# Side-chain replacements in a nanobody against a Mucilaginibacter HD domain-containing protein

Target, an HD domain-containing protein from Mucilaginibacter: MSKAALLRDAETYVTQLLSSQLSADMHFHNMVHTRRVVAATKDIVAHSPISKSDARIVEIAAWFHDTGYCYAYAGHEDSSIAIAATFLTQQGMDEGFINKVTGCIRATQMPQNPQNLLEQILCDADLYHLSVPEYTERSALLRREWAIRLKKAYTDREWTQSNISLLTHHTYFTNYGKTVLQKRKLDNIDALLANFPK

Starting nanobody (numbered sequentially, as is the target): QVQLQESGGGSVQAGGSLTLSCAASGYTFSRYAMGWFRQAPGKENEGVAAIDQQFGDTTYADSVKGRFTISRDNAKDTVYLRMNSLKPEDTAIYYCASDKYMPSLNPNYDYWGQGTQVTVSS

Here is the predicted structure of the unmutated complex.
Amino acid sequence: MSKAALLRDAETYVTQLLSSQLSADMHFHNMVHTRRVVAATKDIVAHSPISKSDARIVEIAAWFHDTGYCYAYAGHEDSSIAIAATFLTQQGMDEGFINKVTGCIRATQMPQNPQNLLEQILCDADLYHLSVPEYTERSALLRREWAIRLKKAYTDREWTQSNISLLTHHTYFTNYGKTVLQKRKLDNIDALLANFPK
Amino acid sequence: QVQLQESGGGSVQAGGSLTLSCAASGYTFSRYAMGWFRQAPGKENEGVAAIDQQFGDTTYADSVKGRFTISRDNAKDTVYLRMNSLKPEDTAIYYCASDKYMPSLNPNYDYWGQGTQVTVSS
Repeated sequence: MSKAALLRDAETYVTQLLSSQLSADMHFHNMVHTRRVVAATKDIVAHSPISKSDARIVEIAAWFHDTGYCYAYAGHEDSSIAIAATFLTQQGMDEGFINKVTGCIRATQMPQNPQNLLEQILCDADLYHLSVPEYTERSALLRREWAIRLKKAYTDREWTQSNISLLTHHTYFTNYGKTVLQKRKLDNIDALLANFPK
Repeated sequence: QVQLQESGGGSVQAGGSLTLSCAASGYTFSRYAMGWFRQAPGKENEGVAAIDQQFGDTTYADSVKGRFTISRDNAKDTVYLRMNSLKPEDTAIYYCASDKYMPSLNPNYDYWGQGTQVTVSS
């Protein structure tokens, strides 16, 4: 199977899975988010010293990284890993390839603990939204999702304080993340501090 | 099996100090936010202090700010509540709680301990 065919099949599979199995209550972790993480992965890959073969591994991992939300909210990464491994086995991929993909997915579990560049790329892509001007909108979607799916309500002050803490202490792992995305994230930190609830 | 076990409660005179400990087991402690809650007789469960899992950032109820300190030791899977300048109003059963998502003074946490009694006499 060609490398282009594998990525196309992964996109088709994940799109069908999320459209048929993902709850409508998934306001943040949905198909839009998955496509954004895939796009972010491509952006970071384009500025990283990795082979085209390795770029494909992390792009496949990006497609599958949140598929586990179809079956479990807490611990979704383990379900995502299982779904990805099953798909790749059916596509005839060897254990070494599958382990690299699933390793990337596992590394996105919070707190992130990537052990290599591929894992670092997906970790940075998964938190790419910390650096975009739409951050406040994305944060509001996650807050709404948690209220519905987890029954966890927070005050505006608690939510904003947690977001400031996350953005302030978070550091991107890749060189592109540290030099480009980190600077953009500072704008979001400034906005959160300026609008901190009393 | 997730378990949270408080210790260090007891009786103390007003103005005194106590340190509570909560030992966690059965899960990856470092991935969870921790909180201390209390329930006085005839009162609702009230959030006292919370600490996040990754950065050690803390939140306190207004009634305990400056007197109580939450801390955690991820190497020992333990969270602490150091309570200074204790008042009779601090008399309550104190519970530790653990949450996968974020610290809060809202008692909507995933796991709860059995509680330890703190009694502050005048």

All structures and binding effects described here are computed predictions, not laboratory measurements.

## 1. Asp57→Asn + Tyr101→Arg + Pro103→Val + Asn108→Ser

Relative to the starting design, the first incumbent, the Asp57→Asn + Tyr101→Arg + Pro103→Val + Asn108→Ser variant has greatly impaired predicted binding. In the incumbent, Asp57 of CDR2 hydrogen-bonds to target Ser165. In CDR3, Tyr101 rests against target Tyr73, Trp146, Leu150 and Lys152, Pro103 grazes target Tyr154 and Ser162, and Asn108 hydrogen-bonds to target Lys151 and Lys152. The variant cannot be placed reliably. Putting a charge among largely nonpolar neighbours at position 101 may be costly, but the replacements cannot be separated.

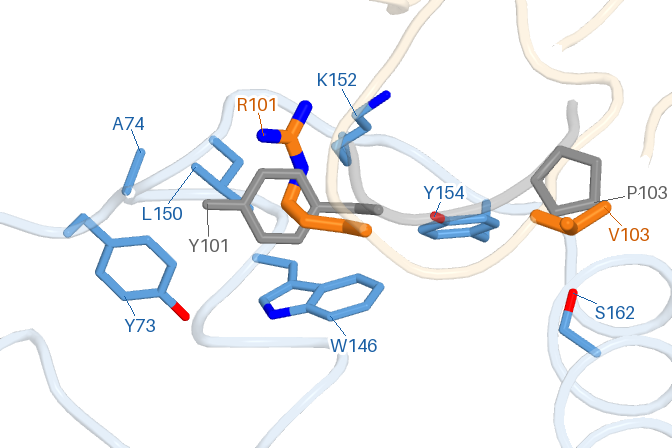
Tyr101→Arg and Pro103→Val near target Trp146, Leu150, Lys152 and Tyr154, with old side chains in gray, new ones in orange and target residues in blue. Here and below, any dashes link polar atoms that lie close in one sampled model; the text counts only contacts that most of the models share.

## 2. Ser104→Thr

Ser104→Thr is predicted to bind about as well as the incumbent. Either residue at this CDR3 position lies against target Tyr154 and hydrogen-bonds to target Glu158. Threonine keeps the hydroxyl, and its extra methyl group appears to be tolerated without benefit. Serine is retained.

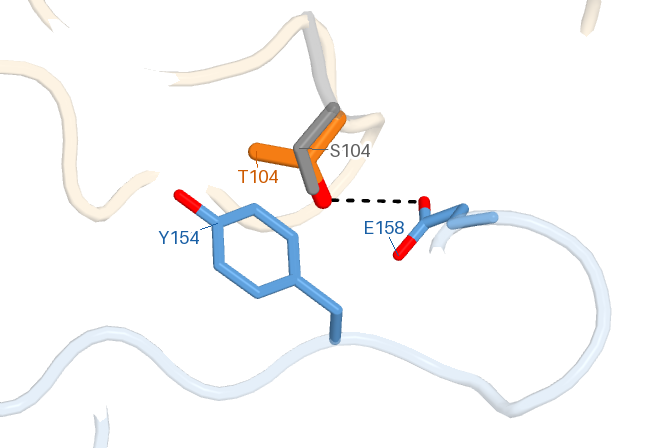
Ser104→Thr beside target Tyr154 and Glu158.

## 3. Pro103→Ile + Asn108→Ile

The modelled affinity of the Pro103→Ile + Asn108→Ile variant rises above that of the incumbent. Ile103 remains peripheral, brushing target Tyr154 and Glu158. Ile108 gives up the asparagine's hydrogen bond to the target Lys151 backbone, keeps its own backbone bond to Lys152, and now packs against Lys152 and Tyr154. Binder Met102 also gains a backbone hydrogen bond to target Tyr154. Added nonpolar contact and a better-seated CDR3 could both contribute. The pair is carried forward.

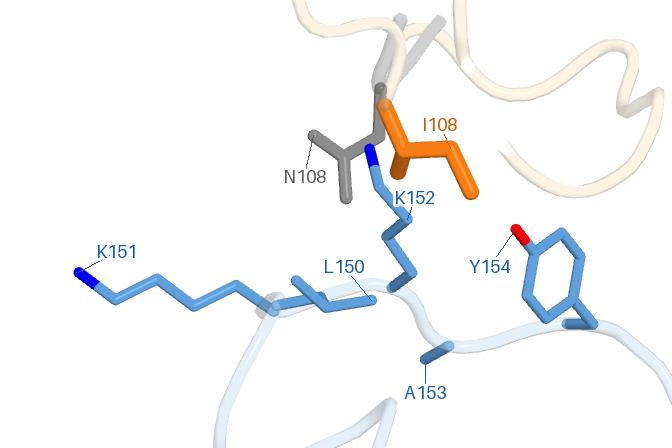
Asn108→Ile beside target Lys151, Lys152, Ala153 and Tyr154.

## 4. Arg31→Asn + Lys100→Arg + Ile103→Phe + Ser104→Ala

Carrying Arg31→Asn + Lys100→Arg + Ile103→Phe + Ser104→Ala, the binder is predicted to bind far more weakly than the incumbent. Arg31 of CDR1 normally hydrogen-bonds to target Gln109 and lies against it and Pro111, while binder Lys100 and Ile103 touch the target only lightly. No dependable complex emerges for the variant. Asparagine shortens the reach of position 31, and alanine lacks the hydroxyl that Ser104 offers target Glu158, but neither loss is isolated.

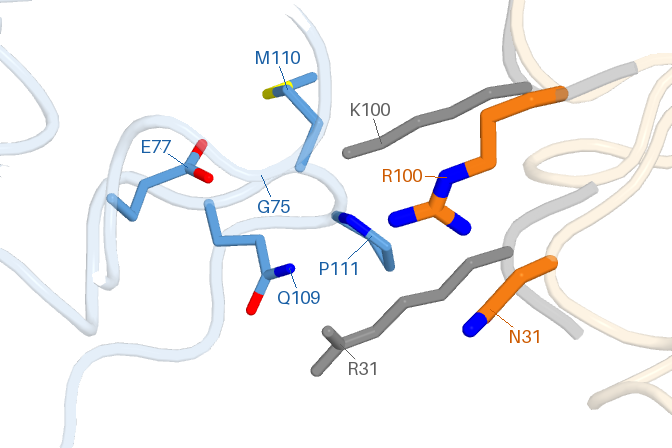
Arg31→Asn and Lys100→Arg with target Gly75, Glu77, Gln109 and Pro111.

## 5. Asp99→Trp + Met102→Tyr

In predicted binding, the Asp99→Trp + Met102→Tyr variant is severely impaired. The incumbent's Asp99, in CDR3, forms a salt bridge with target Lys152, and its Met102 sits among target Trp146, Tyr154, Trp159 and Ser162. The variant's position on the target is uncertain. Tryptophan removes the charge pairing, while tyrosine brings a ring and a hydroxyl into an aromatic pocket. Either could be responsible.

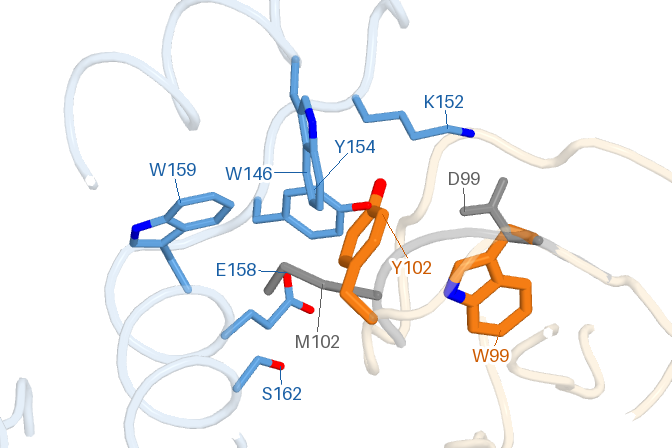
Asp99→Trp and Met102→Tyr laid onto the earlier design's pose, with target Trp146, Lys152, Tyr154 and Trp159.

## 6. Asp99→Tyr

Set against the incumbent, Asp99→Tyr is computed to bind much more weakly. This replacement alone leaves the complex without a well-defined arrangement. A large neutral ring cannot reproduce the salt bridge to target Lys152 and may crowd the loop. Lost charge or added bulk here could also account for variant 5.

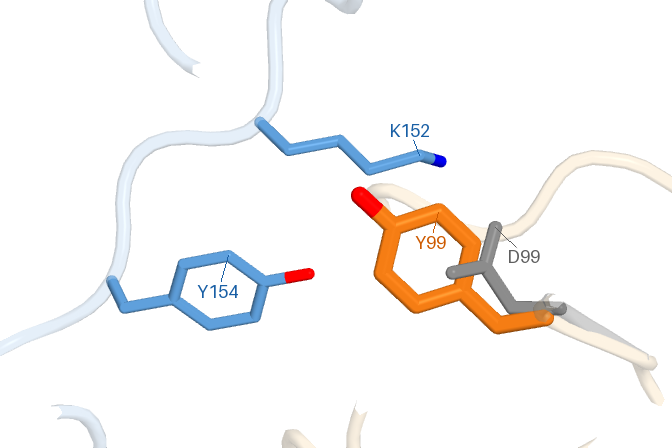
Asp99→Tyr laid onto the earlier design's pose, near target Lys152 and Tyr154.

## 7. Met102→Phe

The Met102→Phe variant's predicted affinity exceeds the incumbent's. Phenylalanine keeps methionine's contacts with target Trp146, Tyr154, Trp159 and Ser162, preserves the backbone hydrogen bond to Tyr154, and also reaches target Asn163. A rigid, nonpolar ring probably fills this aromatic pocket better than a flexible thioether chain. Although binder Phe55 loses contact with target Leu166, the variant becomes the incumbent.

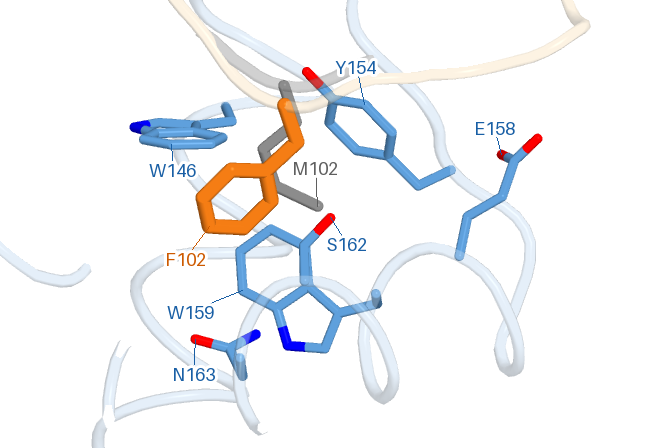
Met102→Phe among target Trp146, Tyr154, Trp159, Ser162 and Asn163.

## 8. Tyr109→Phe

With Tyr109→Phe, the binder falls far below the incumbent in modelled binding. This CDR3 position makes only marginal contact with target Lys152, with or without the hydroxyl. The contacts therefore do not explain the drop. Tyrosine is retained.

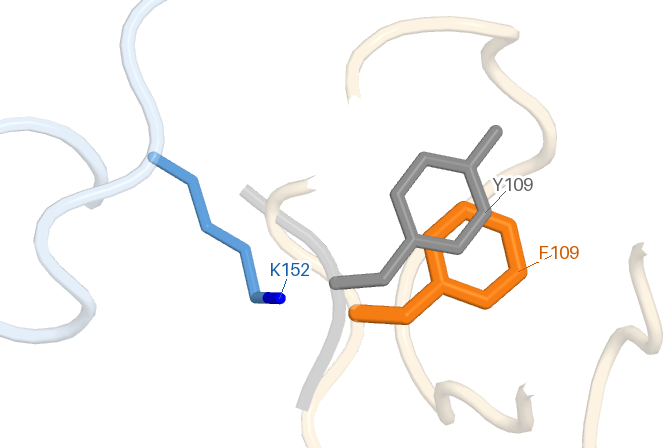
Tyr109→Phe near target Lys152.

## 9. Gln53→Leu + Lys100→Glu + Ser104→Thr + Tyr109→Phe

Predicted binding improves in the Gln53→Leu + Lys100→Glu + Ser104→Thr + Tyr109→Phe variant. Position 53 in CDR2 has no persistent target contact before or after, and Glu100 loses the lysine's glancing contact with target Gly75. Thr104 still engages target Tyr154 and Glu158, Phe109 still skims Lys152, and binder Phe55 regains target Leu166.

Individually, Ser104→Thr was neutral and Tyr109→Phe strongly unfavorable, so the gain presumably involves position 53, position 100 or the combination, perhaps through loop shape or charge. The contacts do not settle this. All four replacements are carried forward.

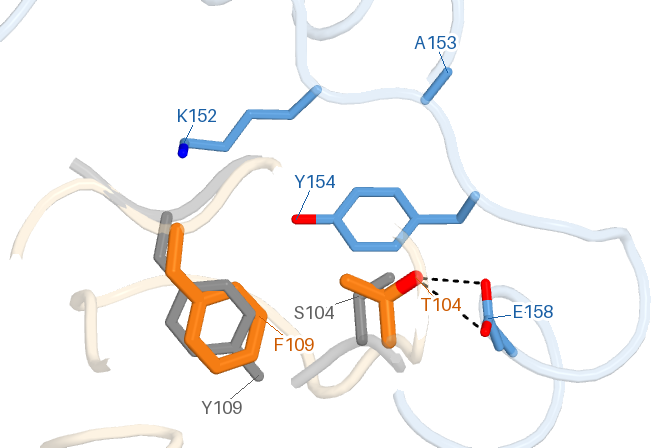
Ser104→Thr and Tyr109→Phe with target Lys152, Tyr154 and Glu158.

## 10. Asp57→Tyr

Asp57→Tyr is much weaker than the incumbent in predicted binding. The short CDR2 carboxylate accepts a hydrogen bond from Ser165 on a target helix, whereas the tyrosine variant finds no reliable placement. Tyrosine can also hydrogen-bond, but its hydroxyl lies much farther from the backbone and probably cannot reproduce this geometry.

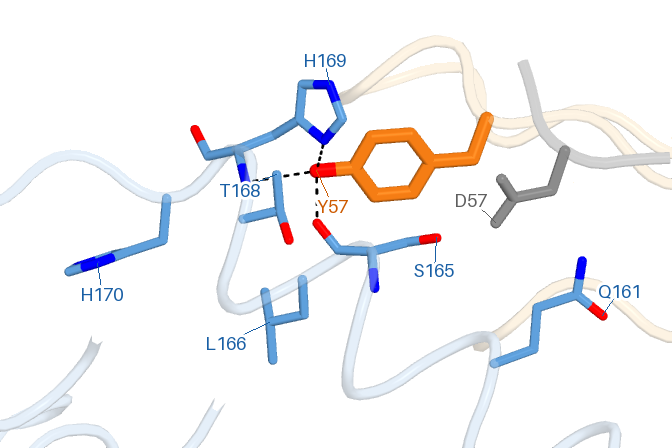
Asp57→Tyr beside target Gln161, Ser165, Leu166 and His169.

## 11. Tyr101→Asn

The Tyr101→Asn variant's computed affinity sinks far below the incumbent's. Tyr101 lies against target Trp146, Leu150 and Lys152, and without it the binding mode is unresolved. A small polar amide probably cannot cover this largely nonpolar patch as a ring does. The need for a ring would also fit the arginine result in variant 1.

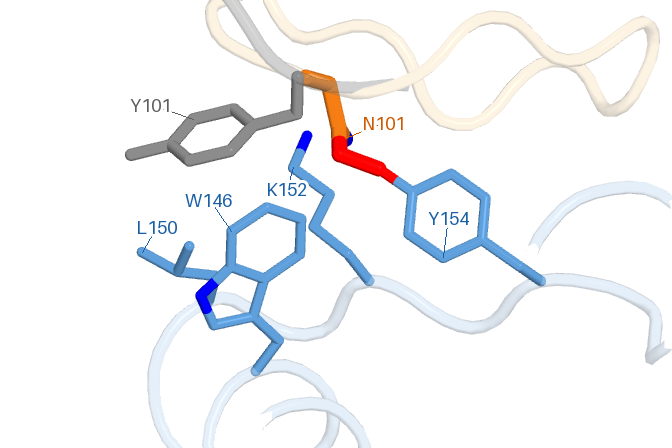
Tyr101→Asn beside target Trp146, Leu150 and Lys152.

## 12. Phe109→Tyr + Asp110→Tyr

Bearing Phe109→Tyr + Asp110→Tyr, the binder is predicted to be greatly impaired relative to the incumbent. Position 109 stays at the fringe of target Lys152. At the end of CDR3, the salt bridge from Asp110 to that lysine gives way to a faint tyrosine contact. The lost ion pair is the likelier cause, especially as earlier incumbents accommodated Tyr109, although it is not tested alone.

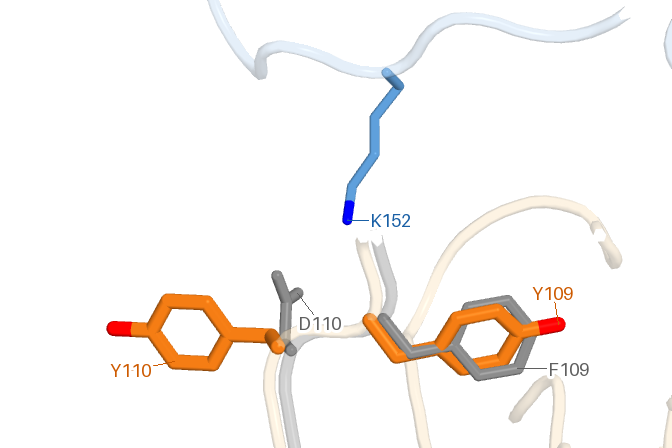
Asp110→Tyr and Phe109→Tyr near target Lys152.

## 13. Phe55→Met + Asp99→Tyr + Tyr101→Phe + Thr104→Arg

Modelled binding is sharply reduced in the Phe55→Met + Asp99→Tyr + Tyr101→Phe + Thr104→Arg variant. No trustworthy complex is obtained. The replacements remove the CDR2 ring that covers target Ser165, Leu166 and His169, the Asp99 charge facing target Lys152, and the hydroxyls of binder Tyr101 and Thr104. Because Asp99→Tyr was very unfavorable by itself, the result says little about the others, including whether Tyr101 needs its hydroxyl.

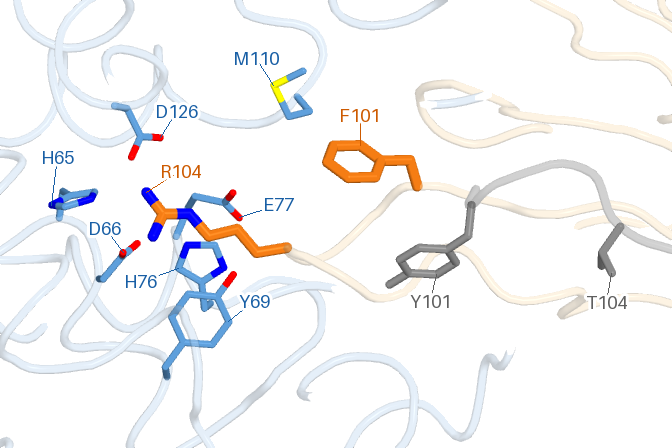
Thr104→Arg and Tyr101→Phe laid onto the earlier design's pose, with target His65, Asp66, Tyr69, His76, Glu77, Met110 and Asp126.

## 14. Thr104→Pro

Compared with the incumbent, Thr104→Pro is expected to bind far more weakly. Threonine rests on target Tyr154 and hydrogen-bonds to Glu158, while the proline variant has no settled position on the target. Proline has neither a hydroxyl nor a backbone NH to donate, and it restricts the loop. It may therefore also disturb the neighbouring backbone bond from binder Leu105 to target Glu158.

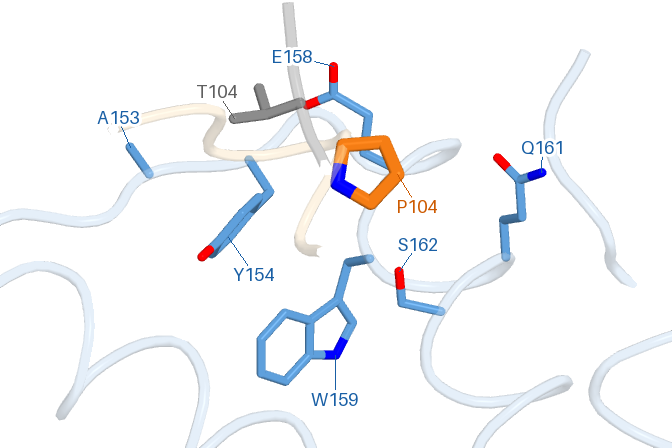
Thr104→Pro laid onto the earlier design's pose, near target Tyr154 and Glu158.

## 15. Phe55→Asn + Tyr101→Arg

The predicted affinity of the Phe55→Asn + Tyr101→Arg variant drops well below the incumbent's, by a wide margin. Phe55 ordinarily covers target Ser165, Leu166 and His169, and Tyr101 covers target Trp146, Leu150 and Lys152. With both rings exchanged for polar groups, the complex is poorly determined. Lost packing is a plausible cause, and arginine may also be repelled by target Lys152, but the individual contributions are unknown.

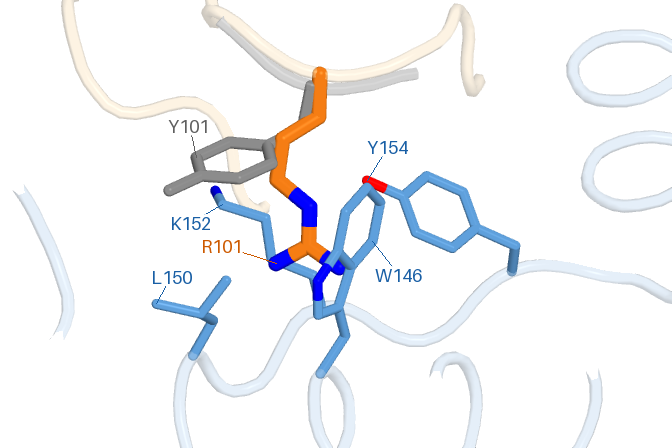
Tyr101→Arg laid onto the earlier design's pose, near target Trp146, Leu150 and Lys152.

## 16. Phe102→Met

Carrying Phe102→Met, the binder has weaker predicted binding than the incumbent. Methionine still meets target Trp146, Tyr154, Trp159 and Ser162 and keeps the backbone hydrogen bond to Tyr154. It does not reach target Asn163 or Leu166, both of which the ring contacts in the incumbent. This reversal of variant 7 supports the inference that fuller occupation of the pocket helps.

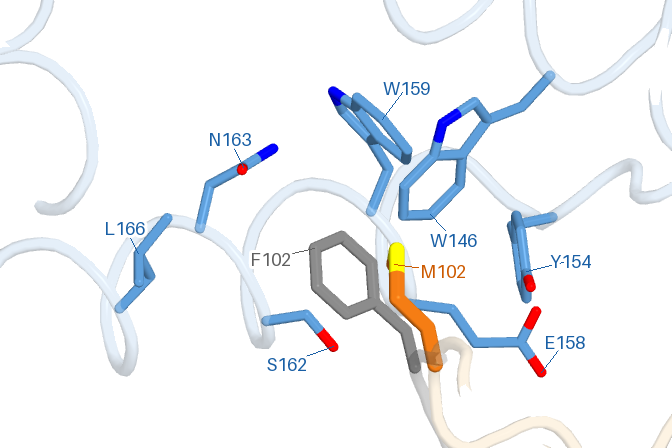
Phe102→Met among target Trp146, Tyr154, Trp159, Asn163 and Leu166.

## 17. Asp99→Gly + Asp110→Glu

The Asp99→Gly + Asp110→Glu variant is heavily impaired in computed binding. Both binder aspartates form salt bridges with target Lys152, and the variant cannot be positioned with any certainty. Glycine removes a carboxylate and loosens the backbone, while glutamate keeps its charge on a longer chain. Every replacement tried at position 99, large or small, accompanies a steep decline, which suggests that the charge matters. The effect of Glu110 alone is unknown.

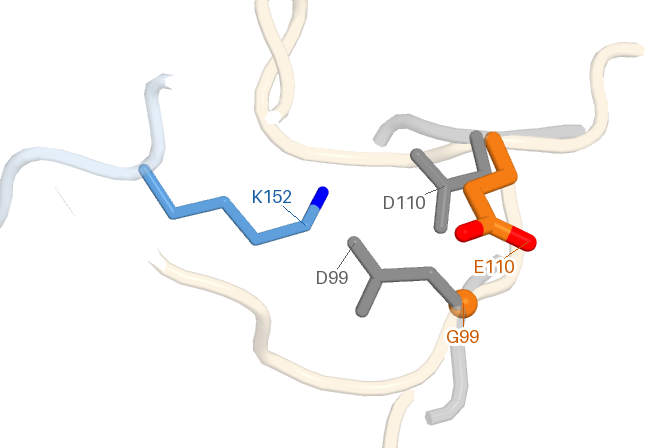
Asp99→Gly and Asp110→Glu laid onto the earlier design's pose, around target Lys152.

## 18. Phe102→Met + Ile108→Asn

Phe102→Met + Ile108→Asn is predicted to bind more weakly than the incumbent. Met102 again falls short of target Asn163 and Leu166. Asn108 keeps the backbone hydrogen bond to target Lys152 but trades isoleucine's packing against Lys152 and Tyr154 for a hydrogen bond to the target Ala153 backbone. Phe102→Met is unfavorable alone, so asparagine evidently does not offset it, but no separate penalty can be assigned to position 108.

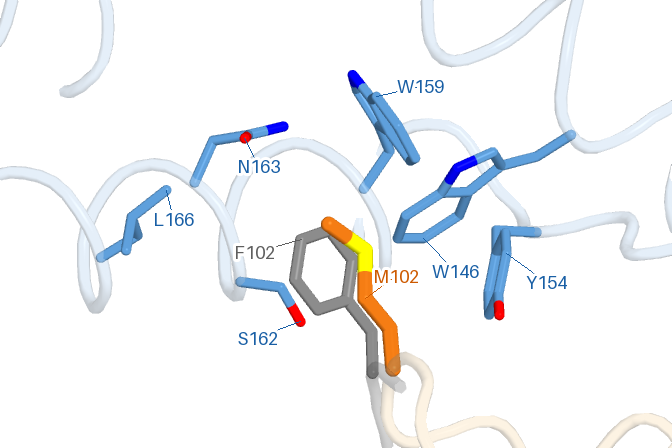
Phe102→Met with target Trp146, Tyr154, Trp159, Ser162, Asn163 and Leu166.

## Final design and target preferences

The best design overall is variant 9: QVQLQESGGGSVQAGGSLTLSCAASGYTFSRYAMGWFRQAPGKENEGVAAIDLQFGDTTYADSVKGRFTISRDNAKDTVYLRMNSLKPEDTAIYYCASDEYFITLNPIFDYWGQGTQVTVSS

It differs from the start by Gln53→Leu + Lys100→Glu + Met102→Phe + Pro103→Ile + Ser104→Thr + Asn108→Ile + Tyr109→Phe. Its predicted binding is far stronger, and its interface is modelled with confidence.

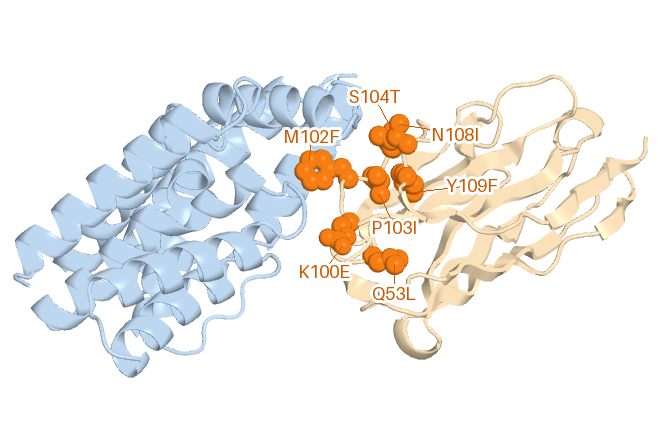
The final complex, with the target in pale blue, the binder in pale orange and side chains that differ from the start as orange spheres.

The predictions favor an interface carried mainly by CDR3. Binder position 102 prefers phenylalanine to methionine in the pocket formed by target Trp146, Tyr154, Trp159, Ser162, Asn163 and Leu166. Position 101 appears to need a ring against target Trp146, Leu150 and Lys152. That lysine is best met by acidic residues at binder positions 99 and 110, with aspartate favored at both. Position 104 suits a small hydroxyl residue, serine or threonine, facing target Glu158.

Binder Ile108 adds packing against target Lys152 and Tyr154, although its benefit is seen only together with Ile103. Hydrogen bonds from the binder backbone at 102, 105 and 108, and from Asn106 to the target Ala153 backbone, further secure the loop. Outside CDR3, the predictions favor keeping Phe55 over target Leu166 and His169 and the short Asp57 at target Ser165, while Arg31 rests on target Pro111.

The models disfavor removing the charges around target Lys152, exchanging interface rings for small polar or charged side chains, tyrosine at binder position 57 and proline at 104. Peripheral replacements are best judged in context, since Tyr109→Phe is strongly unfavorable alone yet belongs to the best predicted design.